# Designing a minibinder for a WYL domain-containing protein

The target is a WYL domain-containing protein from Vibrio xiamenensis, possibly represented here by a single domain.

Target sequence: MIHSIHAKTKLLITYSDQERGKIATCECAPLDVTEYTEGNKLKIGYQFWNYDGIGRGEVLYIHPKQILAIINKNEQFCPSEFVDWIPNWILPRDWGIYS

The site lies mostly on β-strands, and the binder is a helical miniprotein of 94 residues.

Starting binder sequence: SYLKSLSKSQKKRAREELKILIKLFKKEYKKAGGRLTVQEVFEDAFEEALNVEGIDANLLAHVGGLILYEIKKRGFKTKEEVIKAIKDTIKRLN

Here is the predicted structure of the unmutated complex.
């Protein structure tokens, strides 16, 4: 995950989509690793850009427990493909103007 | 390239697990009676296969995930297309 953020490497992820009660796959770009509080518990979440979403794609939020497989693709992404906001990344990176 | 990265023993295990997946896919396809797409049938069979006693769930999740992505990307409509994709993957694991 973290290495692929720095290398800008596309991923194929297989995960348990608990909202739909089924296993799903997507081609994605890793975006960030976040921490959040749910009730009194600290949780870790992964953010991905899901290229298989509607239109040009969508941000996908996944708990690490939901991830069944991650395959690194031999393909890089450019952040300009999807970043259209001013980012405030939790995990620092060198993405040029998209850092 | 993921398949090429597997050891000889992992390739043998993956072939065995994919044969189980074919059996479960055929079972779920018959059970669905035309009410589900072949992708939905494969998703059900895949989840079932991951819960088989003795399965290497991590290995099957990786190999099965590649197949599921192919089904989704190519928009498979028939059980024959799905079974062929699984068998072709078994062949690549030799």
């Amino acid at each position: 995950m973290i290495h692929s953020i720095h290398a800008k490497t596309k991923l194929l992820i297989t995960y348990s989509d608990q909202e739909r009660g089924k296993i799903a796959t997507c081609e994605c770009a890793p975006l960030d690793v976040t921490e959040y509080t749910e009730g009194n518990k600290l949780k870790i979440g992964y953010q991905f850009w899901n290229y298989d979403g509607i239109g040009r794609g969508e941000v996908l939020y996944i708990h690490p427990k939901q991830i069944l497989a991650i395959i690194n693709k031999n393909e890089q992404f450019c952040p300009s493909e999807f970043v259209d906001w001013i980012p405030n990344w939790i995990l620092p990176r060198d993405w040029g103007i998209y850092s | 390239s993921y398949l090429k990265s597997l050891s000889k023993s992992q390739k043998k295990r993956a072939r065995e697990e994919l044969k189980i997946l074919i059996k479960l896919f055929k079972k779920e396809y018959k059970k669905a009676g035309g009410r589900l797409t072949v992708q939905e049938v494969f998703e059900d069979a895949f989840e079932e296969a991951l819960n088989v006693e003795g399965i290497d769930a991590n290995l099957l999740a990786h190999v099965g995930g590649l197949i599921l992505y192919e089904i989704k990307k190519r928009g498979f409509k028939t059980k024959e297309e799905v079974i062929k994709a699984i068998k072709d993957t078994i062949k690549r694991l030799n």

The target offers nonpolar side chains, including Leu12, Ile23, Leu68 and Ile71, alongside polar Thr14 and Thr25 and charged Lys22, Glu27 and Asp52. Each design makes one swap in the template, meaning the best binder so far. All structures and binding effects here are computed, and none has been tested in the laboratory.

## The face of helix 2

What does F46L, in helix 2 of the starting binder, do?

Prediction: Computed binding goes down sharply. The binder's Phe46 rests against target Thr14 and Ile23, whereas the leucine design cannot be placed reliably on the target. Leucine is also nonpolar, so the ring's size or flat shape probably matters. Phe46 stays.

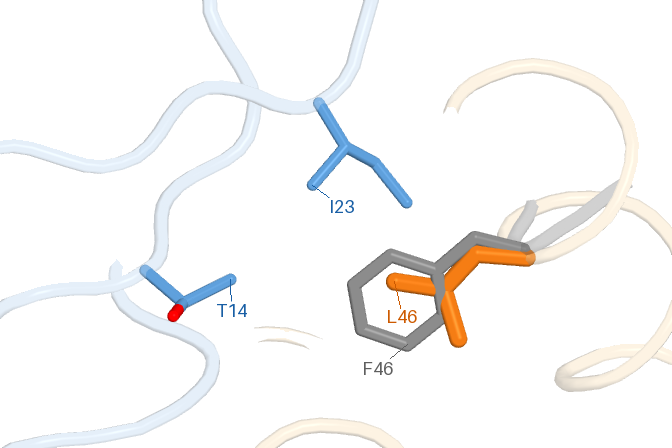
F46L is overlaid on the template's pose, with the old side chain in gray, the new one in orange and target Thr14 and Ile23 in blue. Here and below, any dashes link polar atoms that lie close in one sampled model; the text goes by what most predictions agree on, which may be fewer bonds.

How does F46D fare at the same position?

Prediction: This design is predicted to bind much more weakly and is dropped. No dependable pose replaces the ring's packing. Aspartate is short and charged, which likely makes it a poor neighbor for target Ile23.

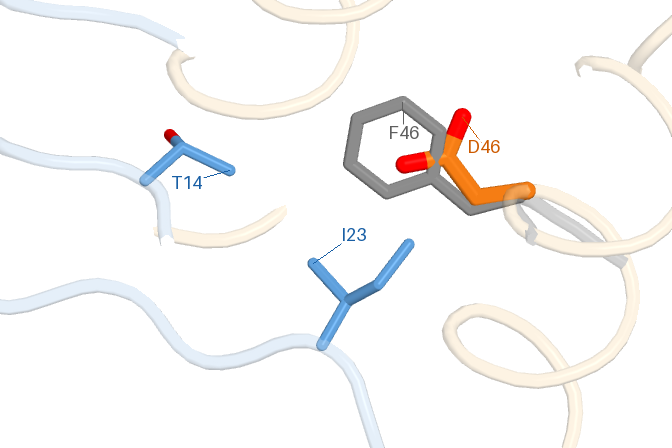
F46D is overlaid on the template's pose beside target Thr14 and Ile23.

## Helix 3 and the target's strands

What happens when Y69F removes a hydroxyl from helix 3?

Prediction: Computed binding falls steeply, so tyrosine is kept. Binder Tyr69 lies against target Leu12, Cys26 and Glu27, but with phenylalanine the docking becomes uncertain. The hydroxyl may suit the polar edge of this patch, although no specific hydrogen bond accounts for the loss.

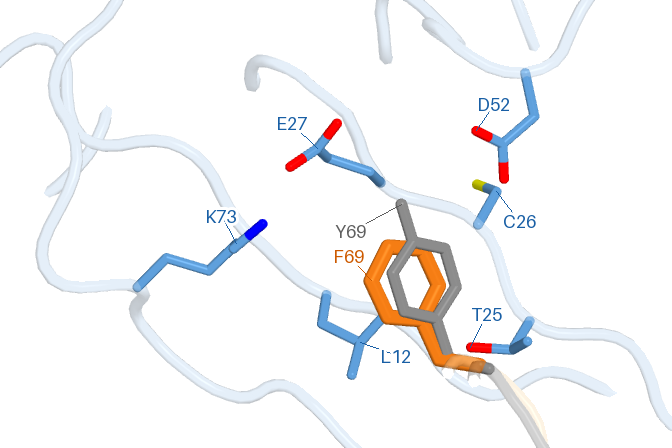
Y69F is shown among target residues including Leu12, Thr25, Cys26 and Glu27.

What follows from A61V, which adds a branched side chain to helix 3?

Prediction: Much weaker binding is expected, and the swap is discarded. The methyl group of binder Ala61 meets target Leu68, while the valine design has no convincing placement. Valine may crowd this spot, and it also favors helices less than alanine does.

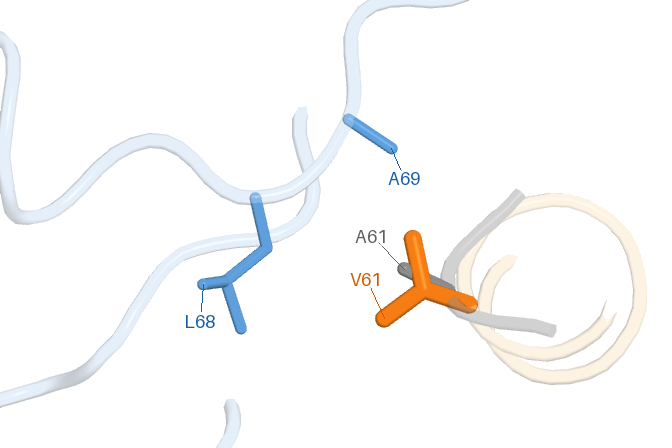
A61V appears beside target Leu68 and Ala69.

How does helix 3 respond to G65N?

Prediction: Computed binding drops a long way. Binder Gly65 only grazes target Leu12, Thr14 and Thr25, yet asparagine leaves the complex poorly defined. Having no side chain may be what lets the helix lie close to the strands. Glycine remains.

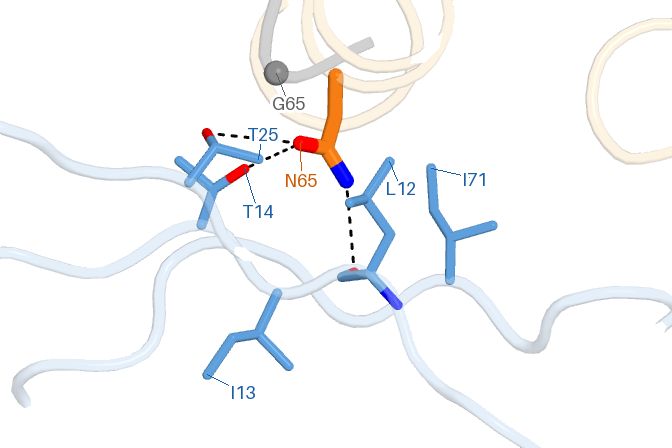
G65N is shown with target Leu12, Ile13, Thr14, Thr25 and Ile71.

What about A61T, which introduces a small polar side chain?

Prediction: The design is predicted to bind far more weakly and is set aside. Alanine's contact with target Leu68 gives way to an unreliable pose. Threonine branches like valine, suggesting that shape is the shared problem.

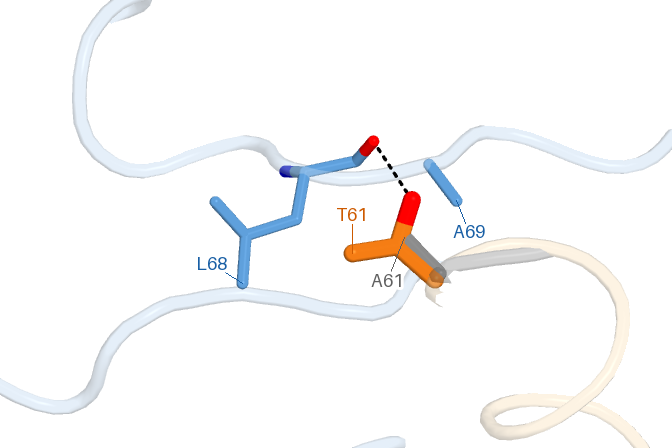
A61T sits next to target Leu68 and Ala69.

What is the effect of L68Q in the binder's helix 3?

Prediction: Computed binding goes down heavily, and leucine stays. Binder Leu68 presses on target Thr25, whereas the glutamine design finds no clear position. Threonine carries a methyl group, which leucine probably covers better than a polar amide can.

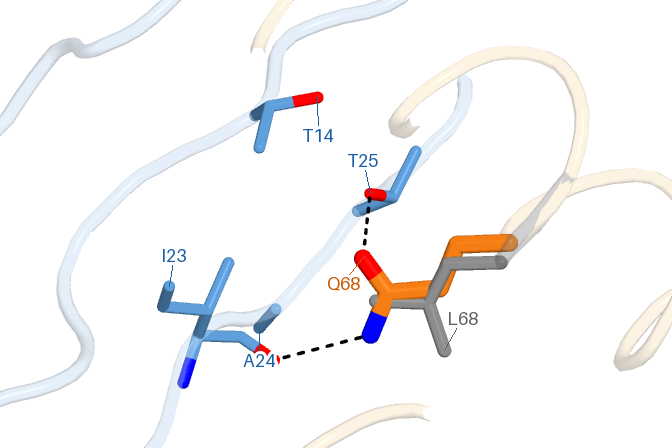
L68Q is shown with target Thr14, Ile23, Ala24 and Thr25.

And how does L68R, with its long, positive side chain, compare with the template?

Prediction: Modelled binding is far weaker, so the template is unchanged. With arginine replacing the leucine that met target Thr25, no trustworthy complex emerges. Shielding a charge from water here may be costly.

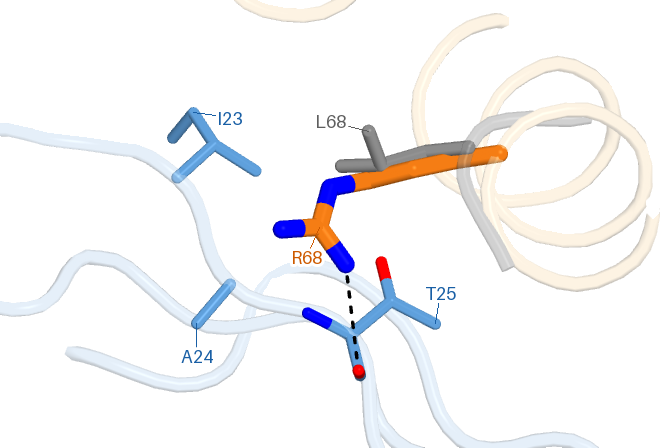
L68R appears near target Ile23, Ala24 and Thr25.

What does A61M, with a flexible, unbranched side chain, do?

Prediction: Computed binding declines greatly. Alanine fits against target Leu68, but methionine leaves the binder's placement in doubt. Valine, threonine and methionine are all larger than alanine, so limited room is the simplest inference. Binder Ala61 is retained.

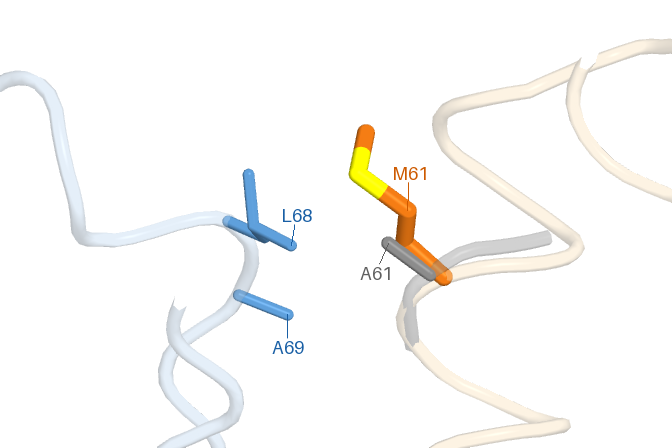
A61M is drawn beside target Leu68 and Ala69.

## The edge of helix 2, and helix 1

How does E43I, in helix 2, affect binding?

Prediction: The design is predicted to bind more tightly and becomes the template. Binder Glu43 made only glancing contact with target Lys22 and Ile23, whereas Ile43 packs against Lys22. Binder Glu47 also gains a hydrogen bond to the backbone of target Ile23. Lysine has a long hydrocarbon stem beneath its charge, and isoleucine may use that surface to help seat the helix.

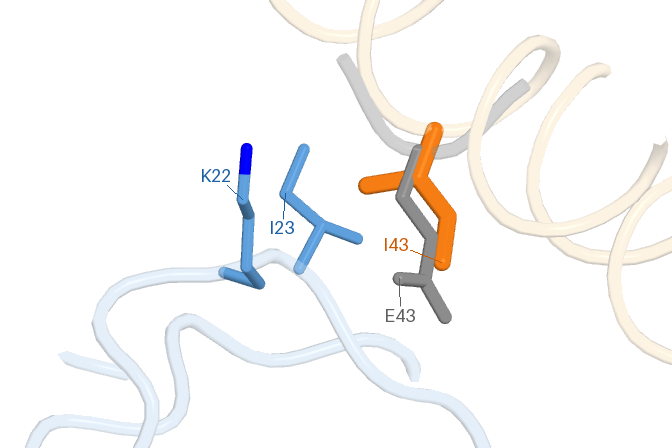
E43I is shown with target Lys22 and Ile23.

What comes of adding F25Y in helix 1?

Prediction: Computed binding goes down sharply, and the swap is not kept. Neither residue at binder position 25 touches the target consistently, so contacts do not explain the result. The hydroxyl might disturb the binder's own packing.

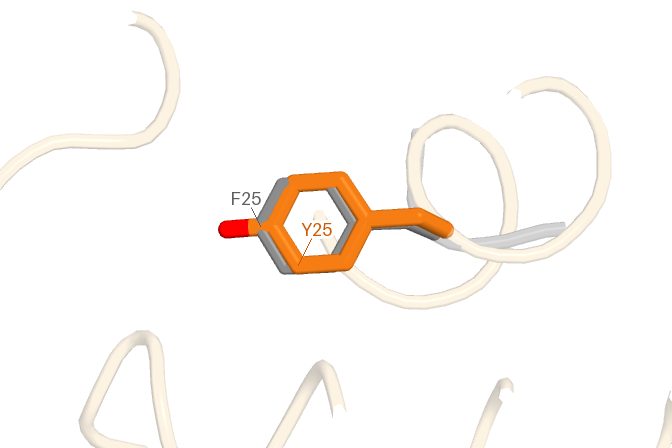
F25Y is shown with no target residue close enough to draw.

## The contact surface of helices 2 and 3

What happens when H62S shortens a side chain on helix 3?

Prediction: Computed binding is about the same, and the template keeps histidine. Binder His62 contacts target Ala69 and Ile71, while serine retains only Ile71. Elsewhere, binder Asn58 gains a hydrogen bond to the backbone of target Leu68, and binder Leu66 picks up target Leu12. Packing is lost between binder Tyr69 and target Thr25, and between binder Lys72 and target Asp52. These changes may roughly cancel.

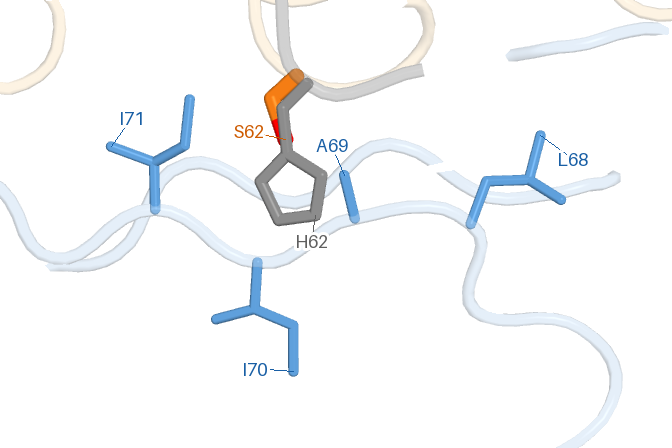
H62S appears with target Leu68, Ala69, Ile70 and Ile71.

How does F46L fare now that the template carries Ile43?

Prediction: It is predicted to bind much more weakly and is rejected. In this template, binder Phe46 leans on target Ile23. The leucine design adopts a different pose, with Leu46 against target Ile44, suggesting that the ring helps hold the binder in its original place.

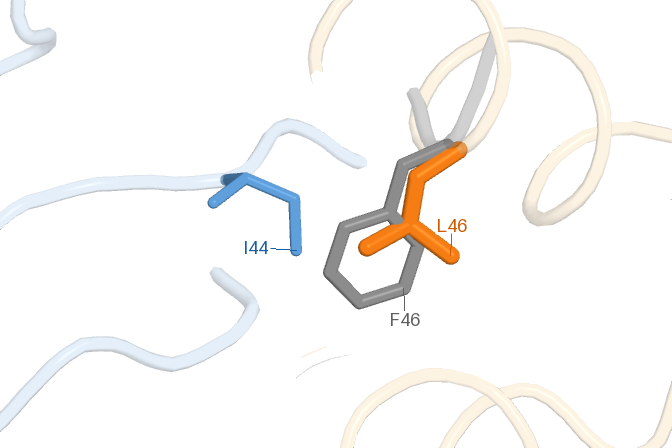
F46L is shown near target Ile44, with the old binder overlaid on the new pose.

What does an aromatic ring bring to helix 3 in L66Y?

Prediction: Computed binding falls far below the template's, so leucine stays. Binder Leu66 nestles against target Ile71, while the tyrosine design lacks a credible pose. The larger, polar-tipped ring may not fit this nonpolar patch.

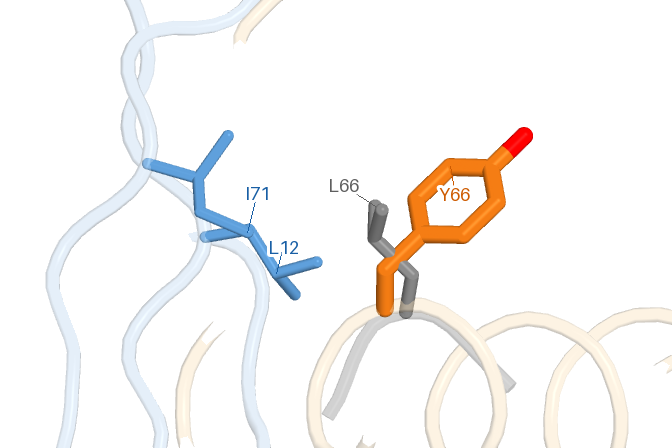
L66Y is drawn with target Leu12 and Ile71.

## Helix 4, helix 3 and the N-terminal loop

What is the effect of A85L in helix 4?

Prediction: Computed binding goes up, and the template now carries E43I/A85L. Neither alanine nor leucine makes lasting contact with the target here, so the interface offers no direct explanation. Leucine could improve packing within the binder, but that is conjecture.

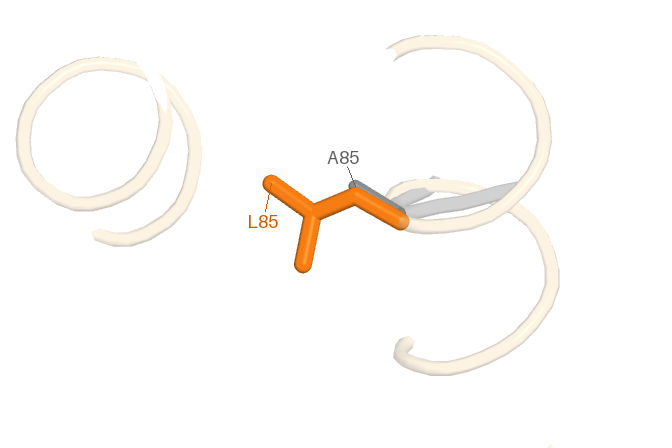
A85L is shown without any target residue in drawing range.

What follows when R92E reverses a charge on helix 4?

Prediction: Modelled binding is essentially unchanged, and arginine is retained. Neither side chain steadily engages the target, which is consistent with this charge mattering little to the interface.

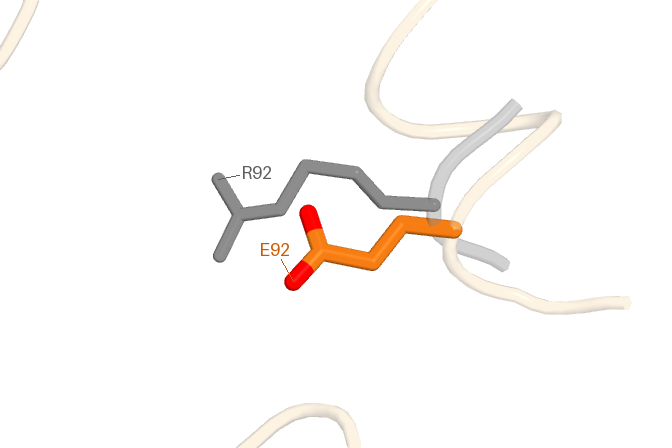
R92E is pictured with no target residue near enough to include.

How does the binder's helix 3 take L68Y?

Prediction: Far weaker binding is predicted, and the swap is dropped. Leucine's packing against target Thr25 is replaced by uncertain docking. Together with the glutamine and arginine designs, this suggests a preference for a moderately sized, fully nonpolar side chain.

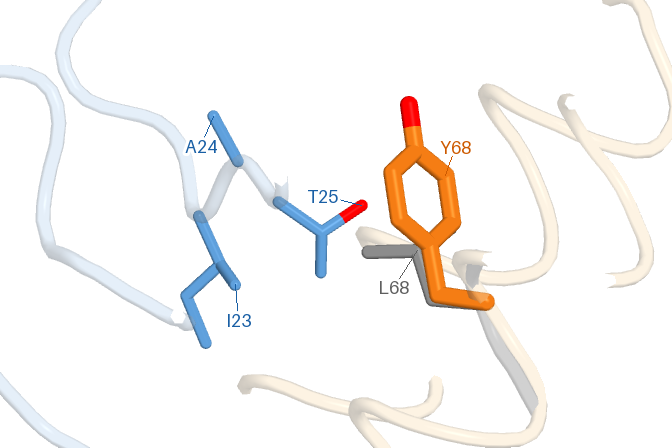
L68Y is overlaid on the template's pose near target Ile23, Ala24 and Thr25.

What does Y2D do in the binder's N-terminal loop?

Prediction: Computed binding goes down steeply, so tyrosine remains. Binder Tyr2 covers target Ile71, but the aspartate design cannot be positioned with confidence. A small charged group is probably a poor substitute for a broad ring against isoleucine.

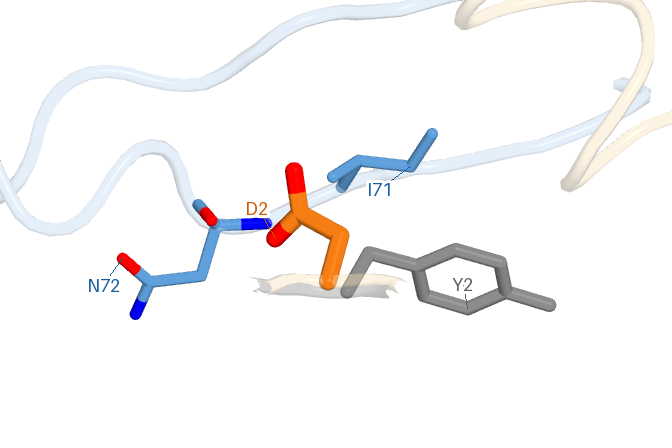
Y2D appears beside target Ile71 and Asn72.

## The whole interface

The best design is E43I/A85L, which is predicted to bind much more tightly than the starting binder and has a confidently modelled interface.

Final binder sequence: SYLKSLSKSQKKRAREELKILIKLFKKEYKKAGGRLTVQEVFIDAFEEALNVEGIDANLLAHVGGLILYEIKKRGFKTKEEVIKLIKDTIKRLN

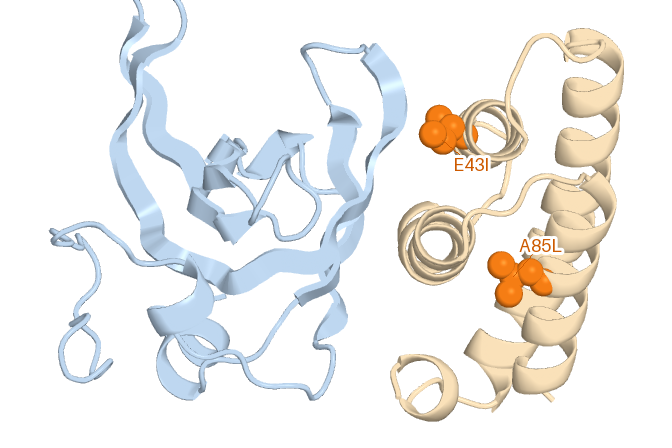
The final complex shows the target in pale blue and the binder in pale orange, with the E43I/A85L side chains as orange spheres.

The predictions favor a closely fitted helix 3, with small residues at binder positions 61 and 65 (alanine and glycine). They also favor binder Leu66 against target Leu12 and Ile71, binder Leu68 against target Thr25, and binder Tyr69, hydroxyl included, against target Leu12, Thr25 and Glu27. Binder position 62 accepts histidine or serine.

Beyond that helix, the models prefer binder Phe46 over target Thr14 and Ile23, binder Tyr2 over target Ile71, and nonpolar binder Ile43 alongside target Lys22. Leucine is favored at binder position 85, despite having no steady target contact.

Polar links accompany this packing, although no swap probes them directly. Binder Asp44 and Lys72 form salt bridges with target Lys22 and Asp52, respectively, while binder Glu47 and Lys72 hydrogen-bond to the target backbone at Ile23 and Thr25.

In the binder, the predictions argue against enlarging positions 61 or 65, removing the rings at 2 or 46, and replacing the leucines at 66 or 68 with bulkier or more polar residues. Even exchanging tyrosine and phenylalanine is disfavored at positions 25 and 69.